Binder mutants against a Listeriaceae DNA binding HTH domain-containing protein

Target sequence: MVKLTRTKKSISTLDMYYEEHIDNFVDLKTYLSEVEAHCIKKMIERNDGNMTQAAIQLGIHRSILYRKLNGFDKKK

Starting minibinder sequence: MPELELSDKEKVGMLMFTAYLLSKYGPTVYIPDDTLRIVGTLGRMAADELRENGKTEIANEAYAAFRREVDAVRARQQ

The predicted pose of the binder on its target:
């Protein structure tokens, strides 16, 4: 951890944005769960609380949407 | 009016960092299809907002990298 903030000299788009987020990285599953939760929240807001329309726009069944929301309530 | 409540830098960062993680760790982890769809939707929304804010070139580049890696995971997992 001590040295991870150094510029890597490799200047790819991926490397550049990797440096901005590496210190907060826990693991892929946790990261994707956080991204997923943010998307679900915003999609429900976009649809004024209409869960059926939010699920349609997310491309998932409404039951899956409710299951994920229950998971958010029981954990983070 | 950005719906995502993320800065442009955060949107680009999310697209690129997600692509990086999927490229590096995706082959060793199973990711449910519903998660991939939801994450994919956030990425599209972020790219759309970047384009609306005049950042079209970076949005197109970041989203292309993001989309490629999401699709690669889906193809590997069927």
């Amino acid at each position: 951890m001590v040295k991870l903030t150094r510029t890597k000299k490799s200047i790819s788009t991926l490397d550049m944005y990797y440096e901005e987020h590496i210190d907060n990285f826990v693991d892929l599953k946790t990261y994707l769960s956080e991204v997923e939760a943010h998307c679900i929240k915003k999609m429900i807001e976009r649809n004024d609380g209409n869960m059926t329309q939010a699920a349609i726009q997310l491309g998932i069944h409404r039951s899956i949407l409710y299951r994920k929301l229950n998971g958010f309530d029981k954990k983070k | 009016m950005p719906e995502l409540e993320l800065s442009d830098k955060e949107k680009v960062g999310m697209l690129m960092f997600t692509a990086y993680l999927l490229s590096k760790y995706g082959p060793t982890v199973y990711i449910p299809d519903d998660t991939l769809r939801i994450v994919g939707t956030l990425g599209r929304m972020a790219a759309d907002e970047l384009r609306e804010n005049g950042k079209t070139e970076i949005a197109n580049e970041a989203y292309a990298a993001f989309r490629r890696e999401v699709d690669a995971v889906r193809a590997r997992q069927q």

Every structure and effect reported here is a computed prediction, not a measurement.

1. F17N+V39F on the binder sharply decreases predicted affinity relative to the template, the best design so far and at this point the starting sequence. In the template, binder Phe17 in helix 1 lies against target Tyr18 and Tyr31, and binder Val39 in helix 2 meets target Leu32 and Val35. The mutant cannot be placed reliably on the target. Lost aromatic packing, crowding at position 39, or both could be responsible.

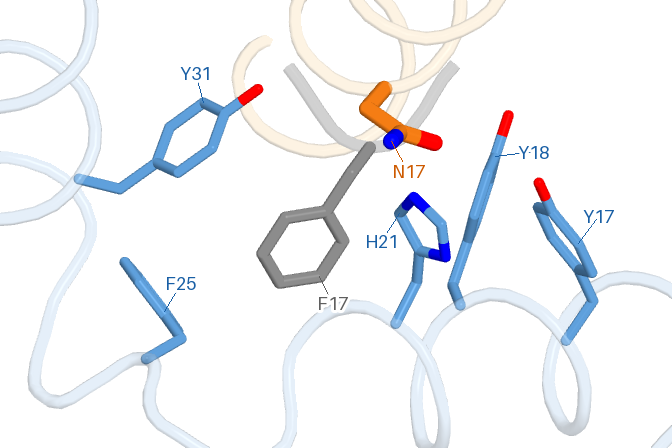
F17N, with the old side chain in gray, the new one in orange, and target residues including Tyr18 and Tyr31 in blue. The close-ups each come from a single predicted structure, whose polar contacts are dashed; the description keeps to bonds found in a majority of the models.

2. Y25Q+I38R, within the binding region, is predicted to strongly disfavor binding. Binder Tyr25 normally covers target Phe25 and Leu28, while binder Ile38 sits among target Glu36, Cys39, Ile40, Leu58, Ile60 and Lys68. No dependable complex emerges for the mutant. A charge in that largely nonpolar pocket is a plausible cost, although the two edits are not separated.

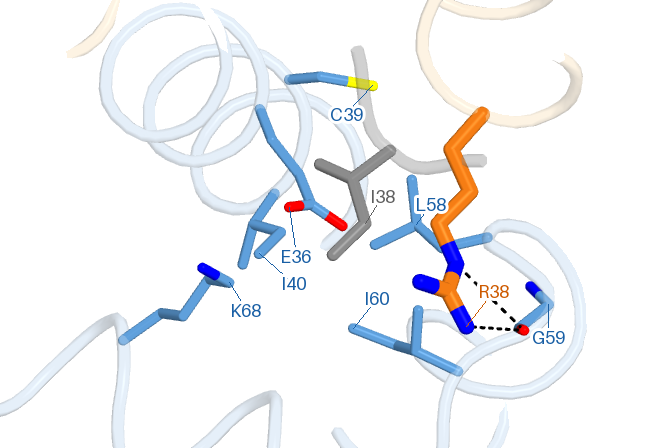
I38R with target Cys39, Ile40, Leu58 and Ile60.

3. Checked in silico, G13M+R37E looks like a downgrade. Binder Met13 reaches target Leu14 and Tyr17, where glycine has no stable contact. Binder Arg37, however, hydrogen bonds to the backbone of target Gly59 and rests on Ile60, and glutamate only grazes them. The salt bridge from binder Glu3 to target Arg46 also disappears. These losses may outweigh the added packing.

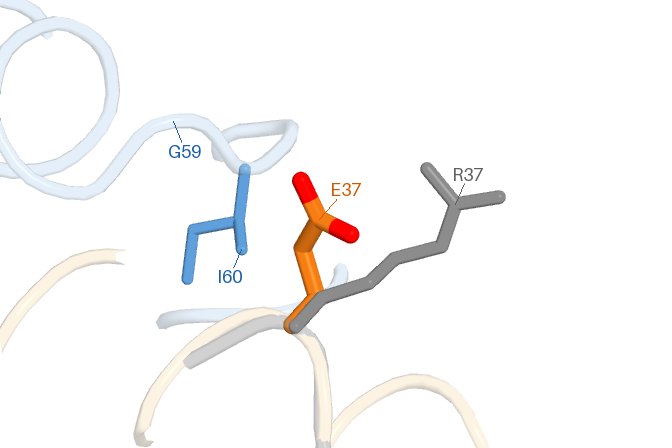
R37E beside target Gly59 and Ile60.

4. Binding after V12L+I38M is predicted to be weaker. Binder position 12 has no lasting contact in either form, and Met38 touches the same target residues as isoleucine. Elsewhere, some new packing forms, but binder Glu3 loses its salt bridge, and Leu4 and Glu5 stop packing against target Lys42. Flexible methionine may fit the pocket less well than branched isoleucine, though the contacts do not establish this.

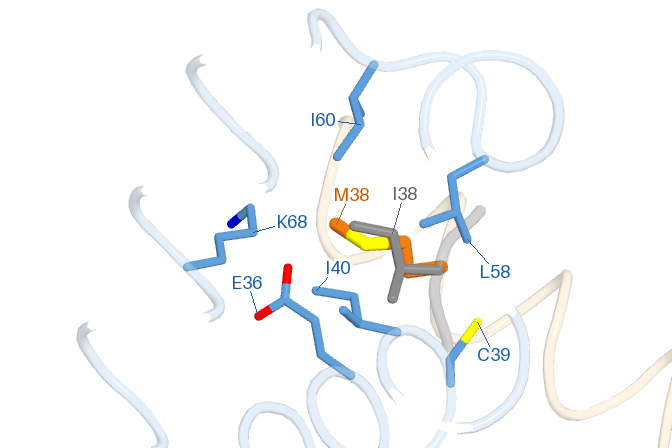
I38M among target Cys39, Ile40, Leu58 and Ile60.

5. According to the prediction, M16L+D34W leaves the binder about as good at holding the target. Binder Asp34 forms salt bridges with target Arg67 and Lys68 but lies near the like charge of target Glu36. Tryptophan gives up both attraction and repulsion, retaining only contact with target Ile64, while binder Leu16 picks up target Leu14. Gains and losses may cancel, and the template is unchanged.

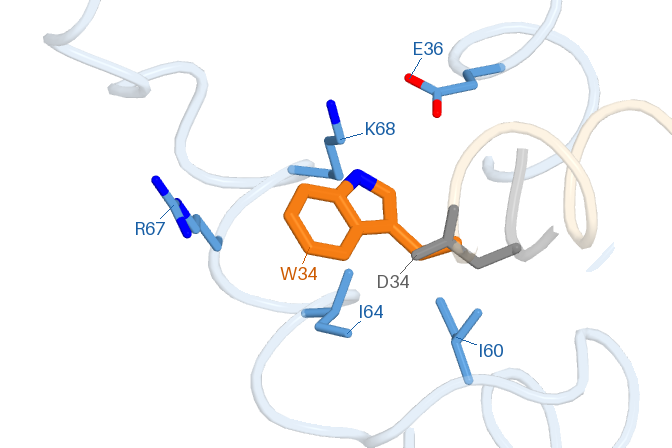
D34W with target Glu36, Ile64, Arg67 and Lys68.

6. V12Y+Y25N on the binder decreases computed affinity relative to the template. Binder position 12 again finds no steady partner. Binder Asn25 keeps the tyrosine's contact with target Leu28 but not with Phe25, and binder Leu4 comes away from target Lys42. A small polar side chain probably covers the hydrophobic patch less well than a ring.

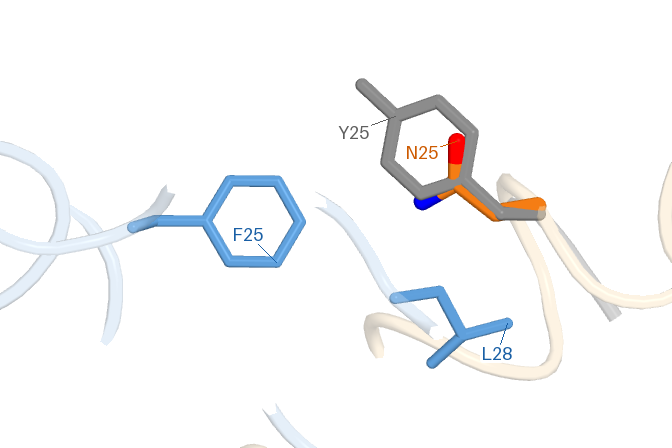
Y25N beside target Phe25 and Leu28.

7. M16Y+I38S strongly disfavors binding in the modelled complex. Binder Tyr16 adds contacts with target Ser10 and Leu14, but binder Ser38 touches only target Glu36, leaving the nonpolar pocket unfilled. The binder's N-terminal loop also loses contacts with target His38, Lys42 and Arg46. Taken with the earlier mutants at position 38, this suggests that the pocket needs hydrophobic bulk.

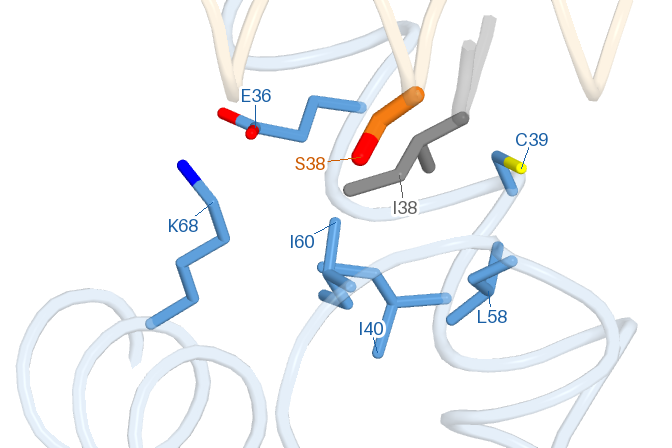
I38S with target Glu36, Cys39, Ile40, Leu58 and Ile60.

8. Checked in silico, T35K+I38K looks like a severe downgrade. The edits replace binder Thr35, which hydrogen bonds to target Glu36, and the pocket-filling binder Ile38. The mutant's position on the target is too uncertain to assign contacts. Lysine at 38 would bring a charge among nonpolar residues and near target Lys68, a likely penalty, although T35K may contribute.

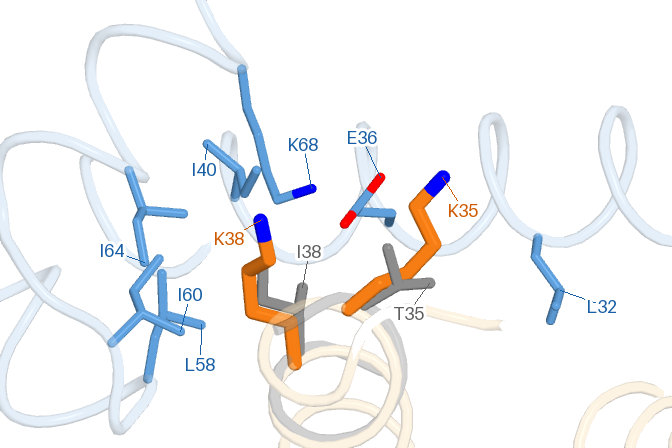
T35K+I38K with target Leu32, Glu36, Ile40, Ile60 and Lys68.

9. Binding after E3A+E5L is expected to be weaker. In the binder's N-terminal loop, Glu3 and Glu5 form salt bridges with target Arg46 and Lys42, respectively. Alanine makes no stable contact, and leucine touches Lys42 without pairing its charge. Binder Leu4 also loses its backbone hydrogen bond to target His38. The acidic pair appears to help hold the loop against this basic surface.

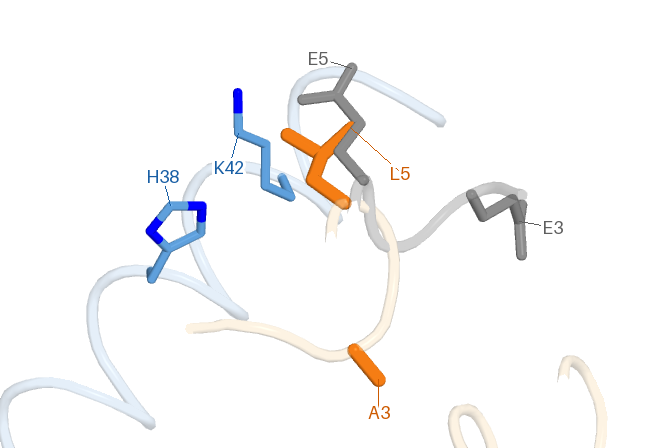
E3A+E5L near target His38 and Lys42.

10. According to the prediction, F17K+T41V makes the binder better at holding the target. Binder Lys17 keeps contact with target Tyr31 but leaves Tyr18. Binder Val41 meets target Cys39 and Leu58 as threonine does, with a methyl in place of the hydroxyl, which may suit these nonpolar neighbors. Binder Met14 gains a backbone hydrogen bond to target Tyr31, while binder Leu21 and Tyr25 release target Phe25. Neither edit can be credited alone, and both enter the template.

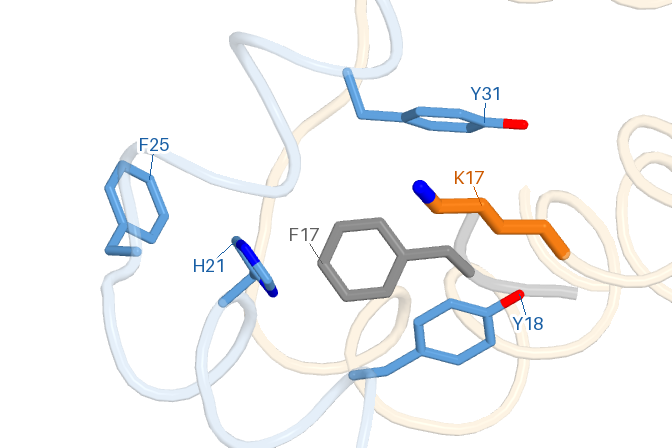
F17K with target Tyr18, His21, Phe25 and Tyr31.

11. Y25L+M45D on the binder lowers predicted affinity relative to the new template. Binder Leu25 preserves contact with target Leu28. Binder Met45 lies across target Lys42, Met43 and Arg46, and aspartate trades that packing for salt bridges to the lysine and arginine. The binder shifts, and its Leu42 leaves target Val35. The new charge pairs seem not to repay what is disturbed.

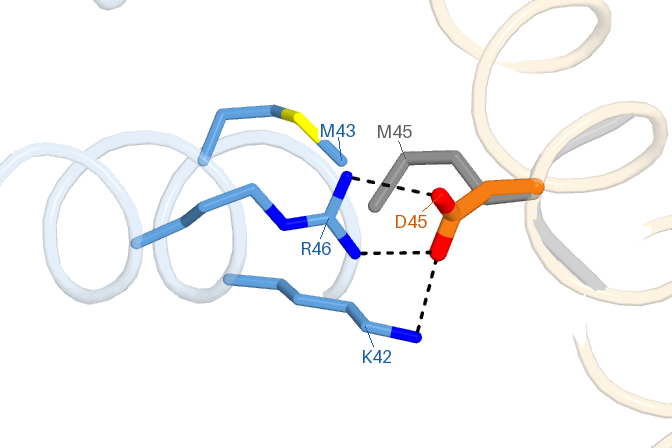
M45D beside target Lys42, Met43 and Arg46.

12. V29E+M45L, within the binding region, has a roughly neutral influence on predicted binding. In the loop between the binder helices, Val29 touches target Lys29, whereas glutamate touches target Leu28, as binder Ile31 now does too. Binder Leu45 only brushes target Met43 and Arg46. Added loop contact may offset the looser fit, and neither edit is kept.

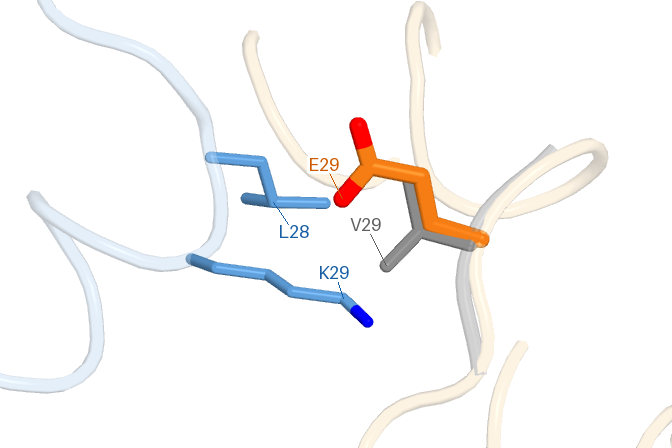
V29E near target Leu28 and Lys29.

13. Checked in silico, Y20N+V41N looks like a step down. Binder Asn20 stays on target Tyr18 and adds a hydrogen bond to the backbone of target Val2. Binder Asn41 hydrogen bonds to the backbone of target Leu58 but loses valine's contact with Cys39. Burying polar groups strips them of water, a cost these new bonds may not cover.

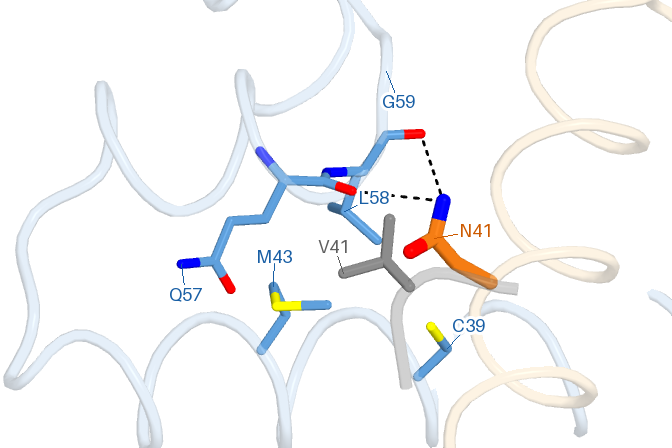
V41N with target Cys39, Met43 and Leu58.

14. Binding after M1N+E49R is predicted to be stronger. Binder Met1 has no steady partner, whereas Asn1 rests against target Glu45 and hydrogen bonds to it through its own backbone. Binder Arg49 abandons the salt bridges that glutamate makes with target Lys42 and Arg46. The terminal anchor may account for the gain, since the contacts show no benefit from E49R, but neither edit is isolated. Both join the template.

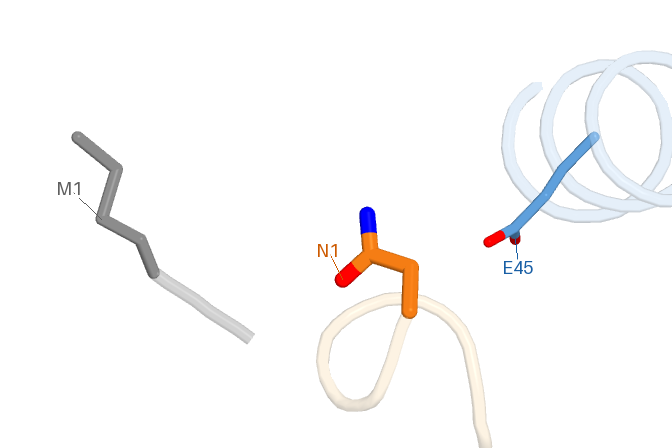
M1N beside target Glu45.

15. According to the prediction, K17V+L22W makes the binder far worse at holding the target. In the template, binder Lys17 lies on target Tyr31 and binder Leu22 on target Leu28. The mutant yields no trustworthy arrangement of the chains. Valine is shorter and less suited to a helix than lysine, and tryptophan may be too bulky, so either could unsettle helix 1.

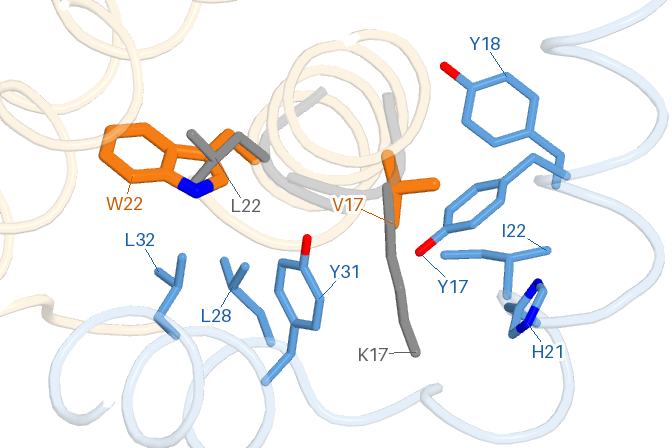
K17V+L22W with target Tyr18, Leu28, Tyr31 and Leu32.

16. Y20F+G40A on the binder gives a computed affinity about matched to the template. Binder Phe20 meets target Tyr18 as tyrosine does, suggesting that the hydroxyl is dispensable, and binder position 40 has no stable contact in either form. Binder Val29 gains contact with target Leu28, and binder Arg37 hydrogen bonds to the backbone of target Gly59, without evident benefit. The edits are not retained.

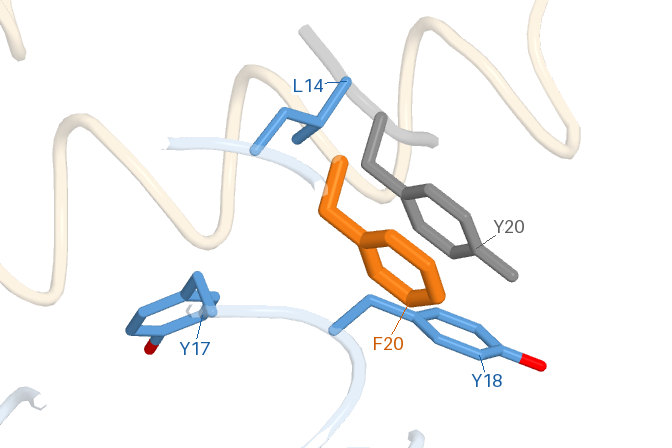
Y20F near target Leu14, Tyr17 and Tyr18.

17. V39L+L42A, within the binding region, is predicted to favor binding. Binder Leu39 presents a larger side chain to the same target Leu32 and Val35, while binder Ala42 keeps target Cys39 and gives up His38. Binder Leu4, Met14 and Leu21 gain contacts with target Lys42, Val35 and Leu28, respectively, and binder Leu22 leaves target Leu28. Moving bulk by a helical turn may let the chains seat better. Both edits pass into the template.

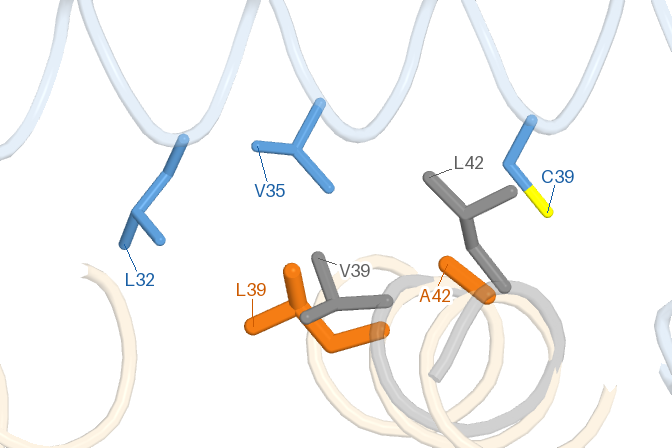
V39L+L42A with target Leu32, Val35 and Cys39.

18. Modelled binding after L4Q+T35R is about the same. Binder Arg35 replaces threonine's hydrogen bond to target Glu36 with a salt bridge and reaches target Leu32 and Ser33, but approaches the like charge of target Lys68. Binder Gln4 loses the backbone hydrogen bond to target His38 and most of leucine's packing on target Lys41, Lys42 and Glu45, and binder Asn1 loses its hydrogen bond. The changes may offset each other, and the template stands.

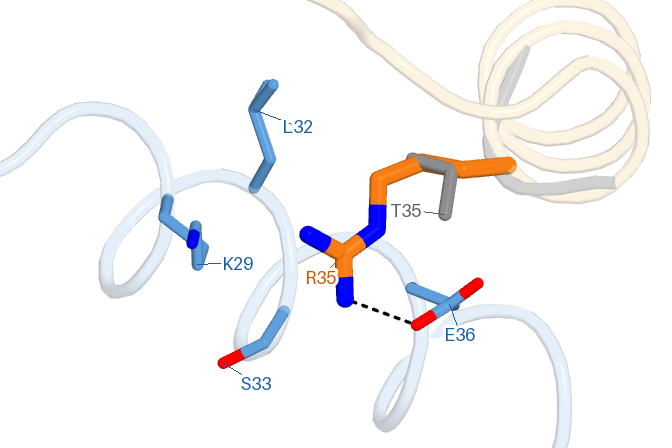
T35R with target Lys29, Leu32, Ser33 and Glu36.

The best design overall is mutant 17, which carries M1N+F17K+V39L+T41V+L42A+E49R. It is predicted to bind far better than the starting sequence, and its interface is modelled with confidence.

Final sequence: NPELELSDKEKVGMLMKTAYLLSKYGPTVYIPDDTLRILGVAGRMAADRLRENGKTEIANEAYAAFRREVDAVRARQQ

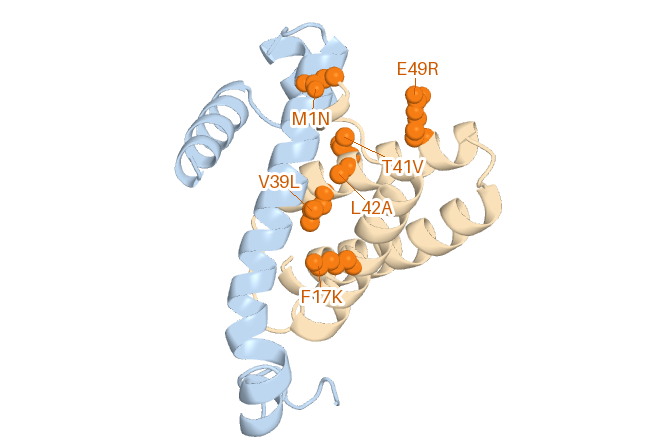
The whole final complex, with the target in pale blue, the binder in pale orange, and side chains that differ from the start as orange spheres.

The predictions favor a nonpolar face on binder helix 2, centered on Ile38 in the pocket lined by target Cys39, Ile40, Leu58 and Ile60. Around it they favor binder Leu39 against target Leu32 and Val35, paired with a small Ala42, and binder Val41 against target Cys39 and Leu58. In helix 1, binder Met14, Lys17, Thr18 and Leu21 gather around target Tyr31, and position 17 need not be aromatic. Polar contacts line the edges: binder Asp34, Thr35 and Arg37 engage target Lys68, Glu36 and the Gly59 backbone, while binder Asn1, Leu4 and Glu5 tie the N-terminal loop to target Glu45, His38 and Lys42.

Because every mutant carries two edits, preferences at single positions remain inferences. The predictions weigh most clearly against replacing binder Ile38, especially with a charged or small polar residue. They also disfavor mutants that replace Tyr25, strip the acidic residues from the N-terminal loop, reverse the charge at 37, put asparagine at 41, or place large aromatic rings at 22 or 39. Added salt bridges and hydrogen bonds do not reliably improve predicted binding when they come at the expense of nonpolar packing.